# A nanobody against a HIRAN domain, step by step

The nanobody covers a patch of strands and loops, bordered by helices, on a HIRAN domain-containing protein from Paenibacillaceae. The surface is largely polar, offering serines, asparagines, glutamates and exposed backbone among a few hydrophobic side chains.

Target sequence: MGSSGIGSFGDLKTPSNNELCLRTMKEVLLEEVSLSQYFGNHTDVPPKNHPVEVSSSTINGRIVVISSNNLEIIGYMPSRFSYLLGCMKKGHNYVGNVIFSTNVPIPKVMVNLDAN

Starting nanobody: DVQLVESGGGLVQPGGSLRLSCAASGFTFSSANMGWFRQAPGKEREFIGAISSTGDNTYYAVSEKGRFTISRDNSKNTLYLQMNSLRPEDTAVYYCAARVTGDGSVIRARYYDYWGQGTLVTVSS

In silico complex, binder last:
């Protein structure tokens, strides 16, 4: 009955899936930081250089970024990165760090991520 | 005098289940993030999963595909790994590891401060 429940999300539309899975992701602004477990527990955002990782598990089909220090969810990857689901099924992992964060006027966290 | 002692390894048939324990002493267990790794003959040490100091958050390597569950009991200073649907390729020495500093990636062995001696799991008919 067709592909898995994530077929369209795992169906990468680039010329090379391997090349895309190996790209460094720079200046990624995370979504829903103000509603995250991290923000709820700390009433603050992680500082610059805080280590982060893309979680192997999704929440409602969305890719989450966690703190490597305490495994708390910091925020969601923007939908343009949905291709990472297929990459992770192939065994790719993504690690990085916070490059900018602020509480004002609303909580924001920006990260860099590399293929591990 | 930090010690991590794994137990529960042994011979199991394919499709079987096994529960590993890791008894910890010599540090404040409830303040450490913990991880499980394994090393098959001739291969590099492979990350299995990690659990936060409180036990509220877990992170698993995608390769295990939900067959493994990590838990901890801070009142007993013990870390657990429940392994189900075991396959011959799961044959390895299984290590628990402790991360007291909290810096760096949880999937990279170099960021774990203390290691057990390992327990052998053999999956064979």

Numbering runs sequentially along each chain, without an antibody scheme. Every structure and binding effect here comes from computation rather than measurement. Each step alters the parent sequence, meaning the best design so far, and is compared with it.

## The starting contacts of CDR2 and CDR3

The R99S/R108T variant is one to drop, as it is predicted to bind the target worse. In the parent sequence, Arg99 hydrogen-bonds to the backbone of target Ser68, and Arg108 to target Asn116. Serine and threonine may be too short to reach those partners, though the variant has no reliable pose to confirm this.

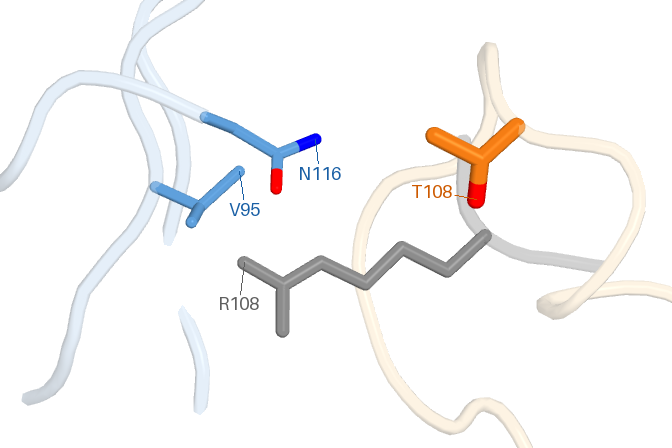
R108T beside target Val95 and Asn116, with the old side chain gray, the new one orange and the target blue. Dashes in these pictures mark polar contacts in a single prediction; the discussion ignores those that don't recur across predictions.

Think of Y59T/G104V as a large downgrade to predicted binding. Binder Tyr59 lies against target Ser55, Ser56 and Ile66 and hydrogen-bonds to the backbone of Val54, while binder Gly104 just grazes target Pro51 and Ser68. Threonine lacks tyrosine's reach and valine adds branched bulk, but the modelled complex is too uncertain to separate their effects.

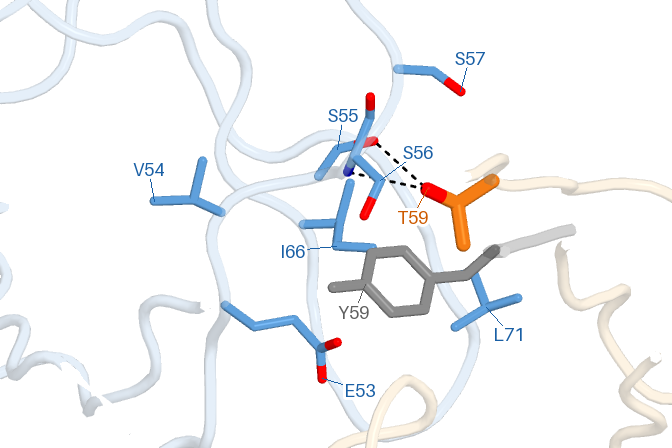
Y59T with target Val54, Ser55, Ser56 and Ile66.

The G102A/G104A variant's computed binding falls far short of the parent sequence's. Both binder glycines only brush the target, Gly102 at target Asn69, and the variant cannot be placed with confidence. Such a cost for two methyl groups suggests that CDR3 needs either the room or the backbone freedom that a glycine provides.

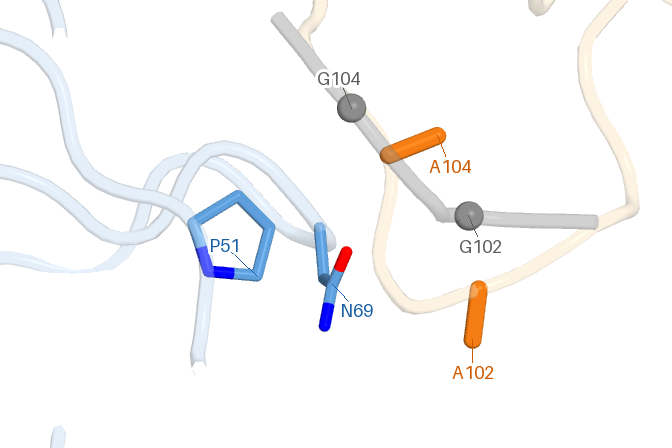
G102A and G104A near target Pro51 and Asn69.

S52K/Y59L is likely very detrimental to binding, according to the prediction. In the parent sequence, Ser52 rests against target Leu71, where a long, charged lysine may not fit. Leucine at binder position 59 cannot make tyrosine's side-chain hydrogen bond. With no dependable pose, either replacement could be responsible.

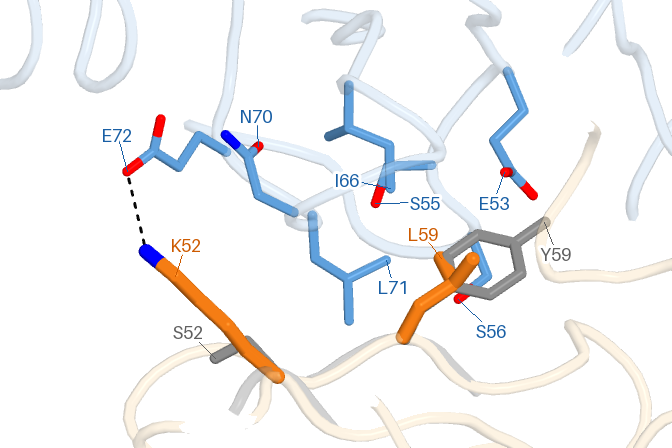
S52K and Y59L with target Ser55, Ile66, Asn70 and Leu71.

The G102D/G104D variant is set aside, with far weaker expected binding and no trustworthy placement. Two glycines that hardly meet the target become aspartates flanking binder Asp103. That run of negative charge could distort the loop, although losing a glycine may be enough.

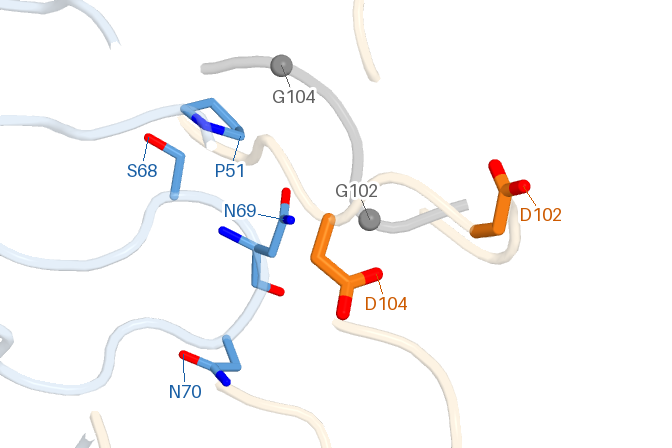
G102D and G104D, laid onto the parent sequence's pose, near target Pro51, Ser68, Asn69 and Asn70.

## Around target Glu53 and Asn116

Think of Y59Q/R108L as an upgrade to predicted binding; both replacements enter the parent sequence. Binder Gln59 exchanges tyrosine's bond to target Val54 for one to Ser55, and sits against target Ile66 and Leu71. Binder Leu108 gives up arginine's hydrogen bond and nestles against target Asn93, Val95 and Asn116. Nearby, the backbone of binder Ile107 gains a bond to target Glu53, and binder Arg110 gains one to target Asn116. A flexible amide plausibly suits this serine-rich surface, but neither replacement can take sole credit.

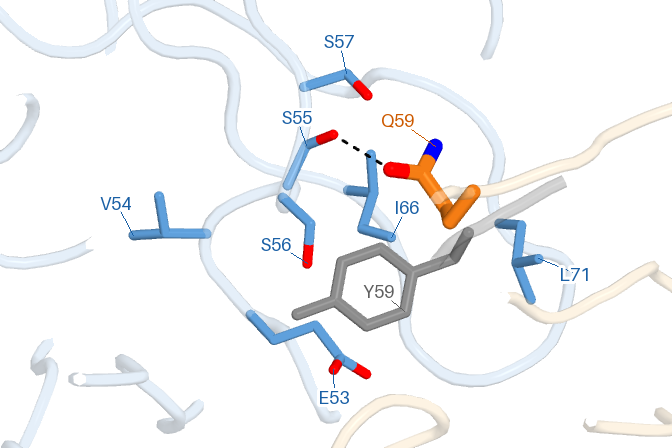
Y59Q with target Glu53, Ser55, Ile66 and Leu71.

In modelled binding, the G104K/R110K variant underperforms the new parent sequence. Binder Lys110 does not keep arginine's bond to target Asn116, and binder Lys104 merely skims target Ser68. Binder Tyr60 gains a backbone bond to target Ser56, but binder Ile107 loses its bond to target Glu53, suggesting that CDR3 shifts.

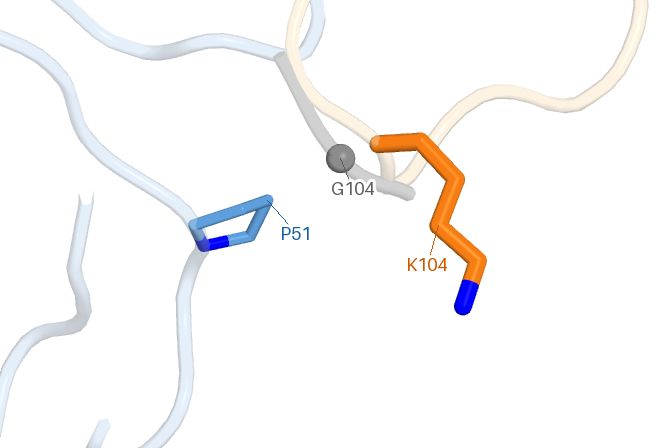
G104K beside target Pro51.

Q59Y/R99T is predicted to be strongly detrimental to binding. The restored binder Tyr59 bonds to the backbone of target Val54 again, whereas binder Thr99 loses arginine's hold on target Ser68. Binder Ser105 and Ile107 also lose their bonds to target Glu53, as does binder Asn57 to target Asn70. This wider loosening may matter more than either local change.

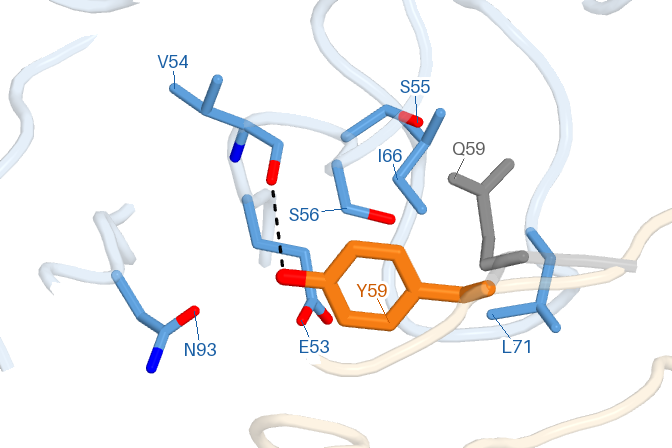
Q59Y with target Glu53, Val54, Ser55, Ser56 and Ile66.

The I51L/G104N variant is dropped, since its computed binding is far worse. Both binder positions touch the target only lightly, before and after. Binder Gln59 gains bonds to target Glu53 and Val54 but leaves Leu71, binder Ile107 loses its bond to target Glu53, and binder Leu108 leaves target Asn93. These mixed changes do not explain so large a loss.

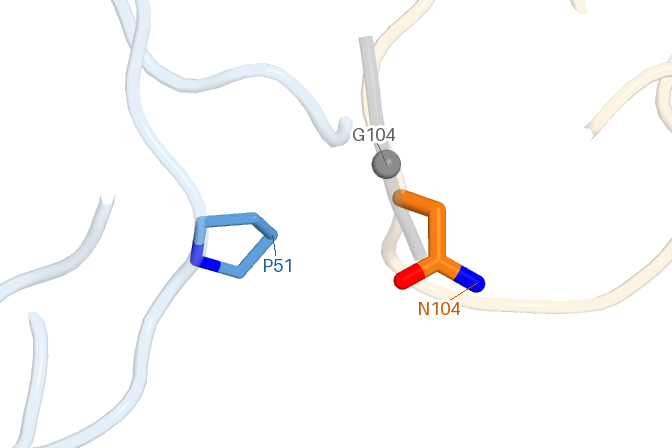
G104N beside target Pro51.

Think of I107E/L108F as a steep downgrade to expected binding. In the parent sequence, Ile107 lies against target Glu53 and Asn93, and Leu108 against target Asn93, Val95 and Asn116. The new glutamate may repel target Glu53, and phenylalanine may crowd its neighbours, but no convincing pose emerges to test either idea.

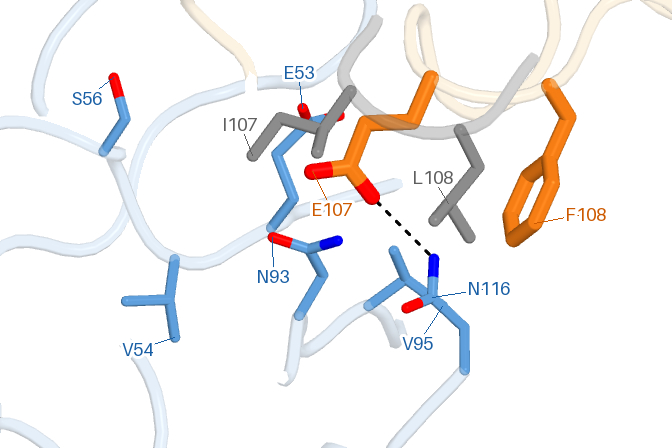
I107E and L108F with target Glu53, Asn93, Val95 and Asn116.

## The target's Ser68 loop and the interface rim

The S52V/R99Q variant's predicted binding lags far behind the parent sequence's. Before the replacements, binder Ser52 lightly touches target Asn70 and Leu71, and binder Arg99 bonds to target Ser68. Valine may fit poorly in a small polar residue's place, and glutamine shortens arginine's reach. The variant's own contacts remain uncertain.

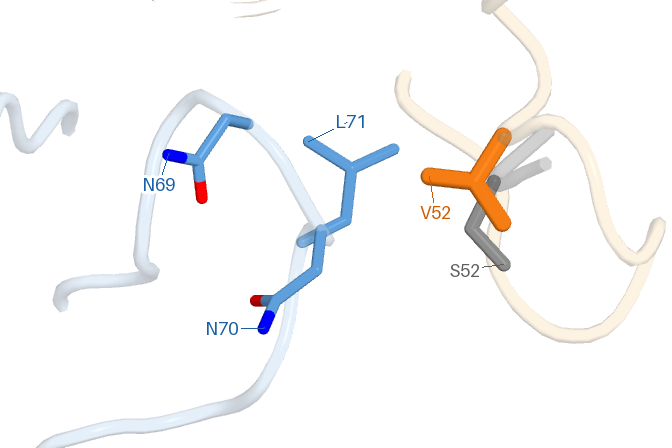
S52V near target Asn69, Asn70 and Leu71.

G102Y/G104A is expected to be highly detrimental to binding, and yields no reliable complex. The binder glycines make only glancing contacts around target Pro51, so a disturbed loop shape is a likelier cause than any lost interaction.

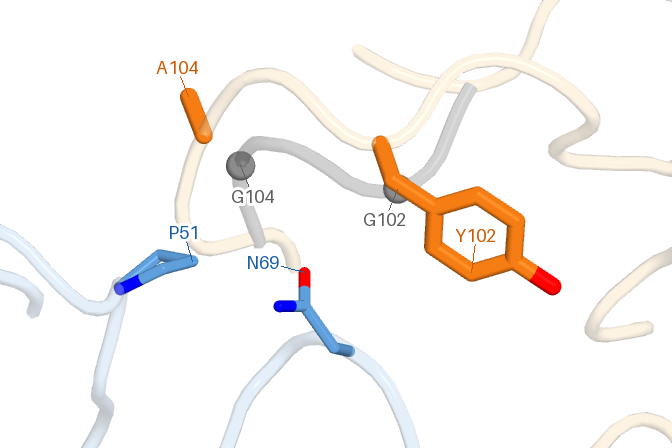
G102Y and G104A near target Pro51 and Asn69.

The G102K/L108D variant is a keeper: it is predicted to bind better and becomes the parent sequence. Neither new side chain holds a steady target contact, so leucine's packing is gone, and binder Ile107 also lets go of target Glu53. Meanwhile, binder Gln59 trades its bond to target Ser55 for bonds to Glu53, Ser56 and the Val54 backbone. The benefit may therefore be indirect, with the pair letting CDR2 settle more favorably.

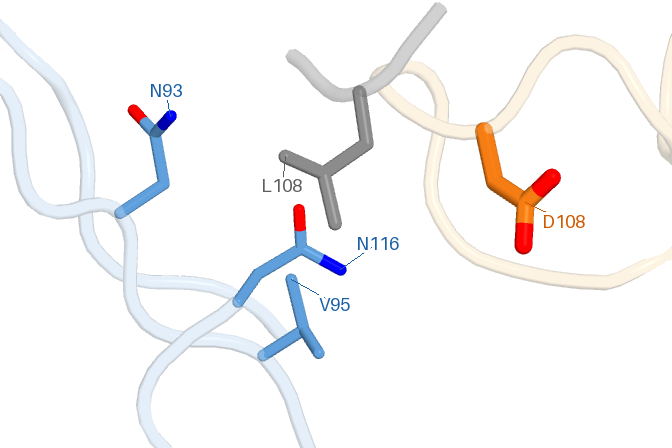
L108D with target Asn93, Val95 and Asn116.

Think of T54S/D103T as neutral for predicted binding; the parent sequence stays. Binder position 54 has no lasting target contact with either side chain, and binder Thr103 loses only aspartate's faint touch on target Pro51 and Asn69. Binder Gln59 slips off target Leu71 at no apparent cost.

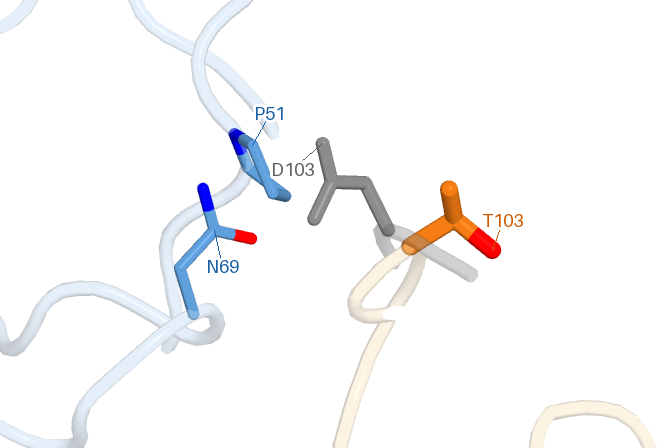
D103T near target Pro51 and Asn69.

The T54S/R99Q variant's modelled binding parallels that of the parent sequence, which is retained. Binder Gln99 only grazes target Ser68, where arginine makes a hydrogen bond. Binder Gln59 again leaves target Leu71, while binder Ser52 settles against target Asn70 and Leu71, perhaps compensating. This points toward S52V as the trouble in S52V/R99Q, although the parent sequences differ.

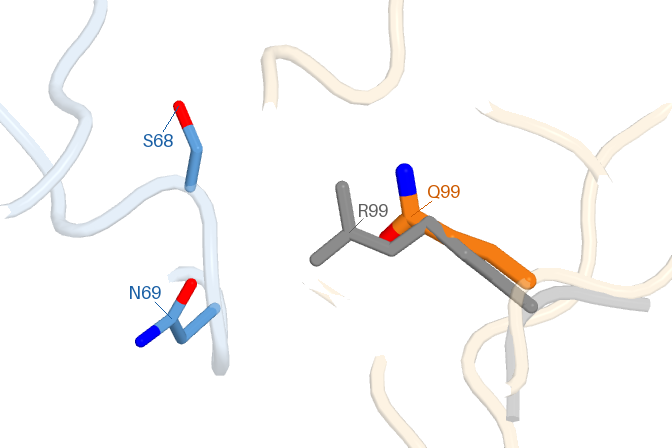
R99Q beside target Ser68 and Asn69.

## The whole interface

The best design carries Y59Q, G102K and R108D, the last by way of leucine. It is predicted to bind far better than the starting nanobody, with a confidently modelled interface.

Final nanobody: DVQLVESGGGLVQPGGSLRLSCAASGFTFSSANMGWFRQAPGKEREFIGAISSTGDNTQYAVSEKGRFTISRDNSKNTLYLQMNSLRPEDTAVYYCAARVTKDGSVIDARYYDYWGQGTLVTVSS

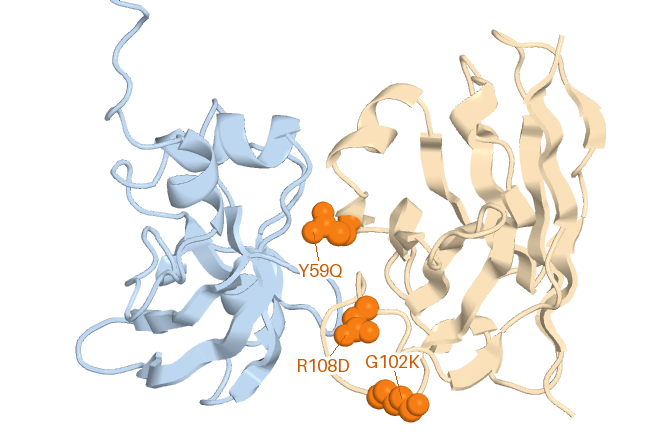
The final complex, with the target pale blue, the binder pale orange and the side chains changed from the start as orange spheres.

The predictions favor a binder that meets this surface with hydrogen bonds. At binder position 59 they favor glutamine, which reaches target Glu53, Val54 and Ser56. Binder Ser105 and the Val106 backbone also engage target Glu53, while the amides of binder Asn33 and Asn57 hold the target backbone at Asn69 and Asn70. Modest hydrophobic residues complete the fit: binder Val62 on target Met88, binder Val106 on target Leu71, and binder Ile107 on target Val95. Binder position 108 needs no direct contact, and Arg99 appears replaceable by glutamine in the final setting.

The predictions also favor keeping the binder's glycine at 104 and small serine at 52, and avoiding threonine or leucine at 59 and an acid at 107. Every variant that departs from this advice has weaker computed binding, but because replacements always come in pairs, each individual preference remains an inference.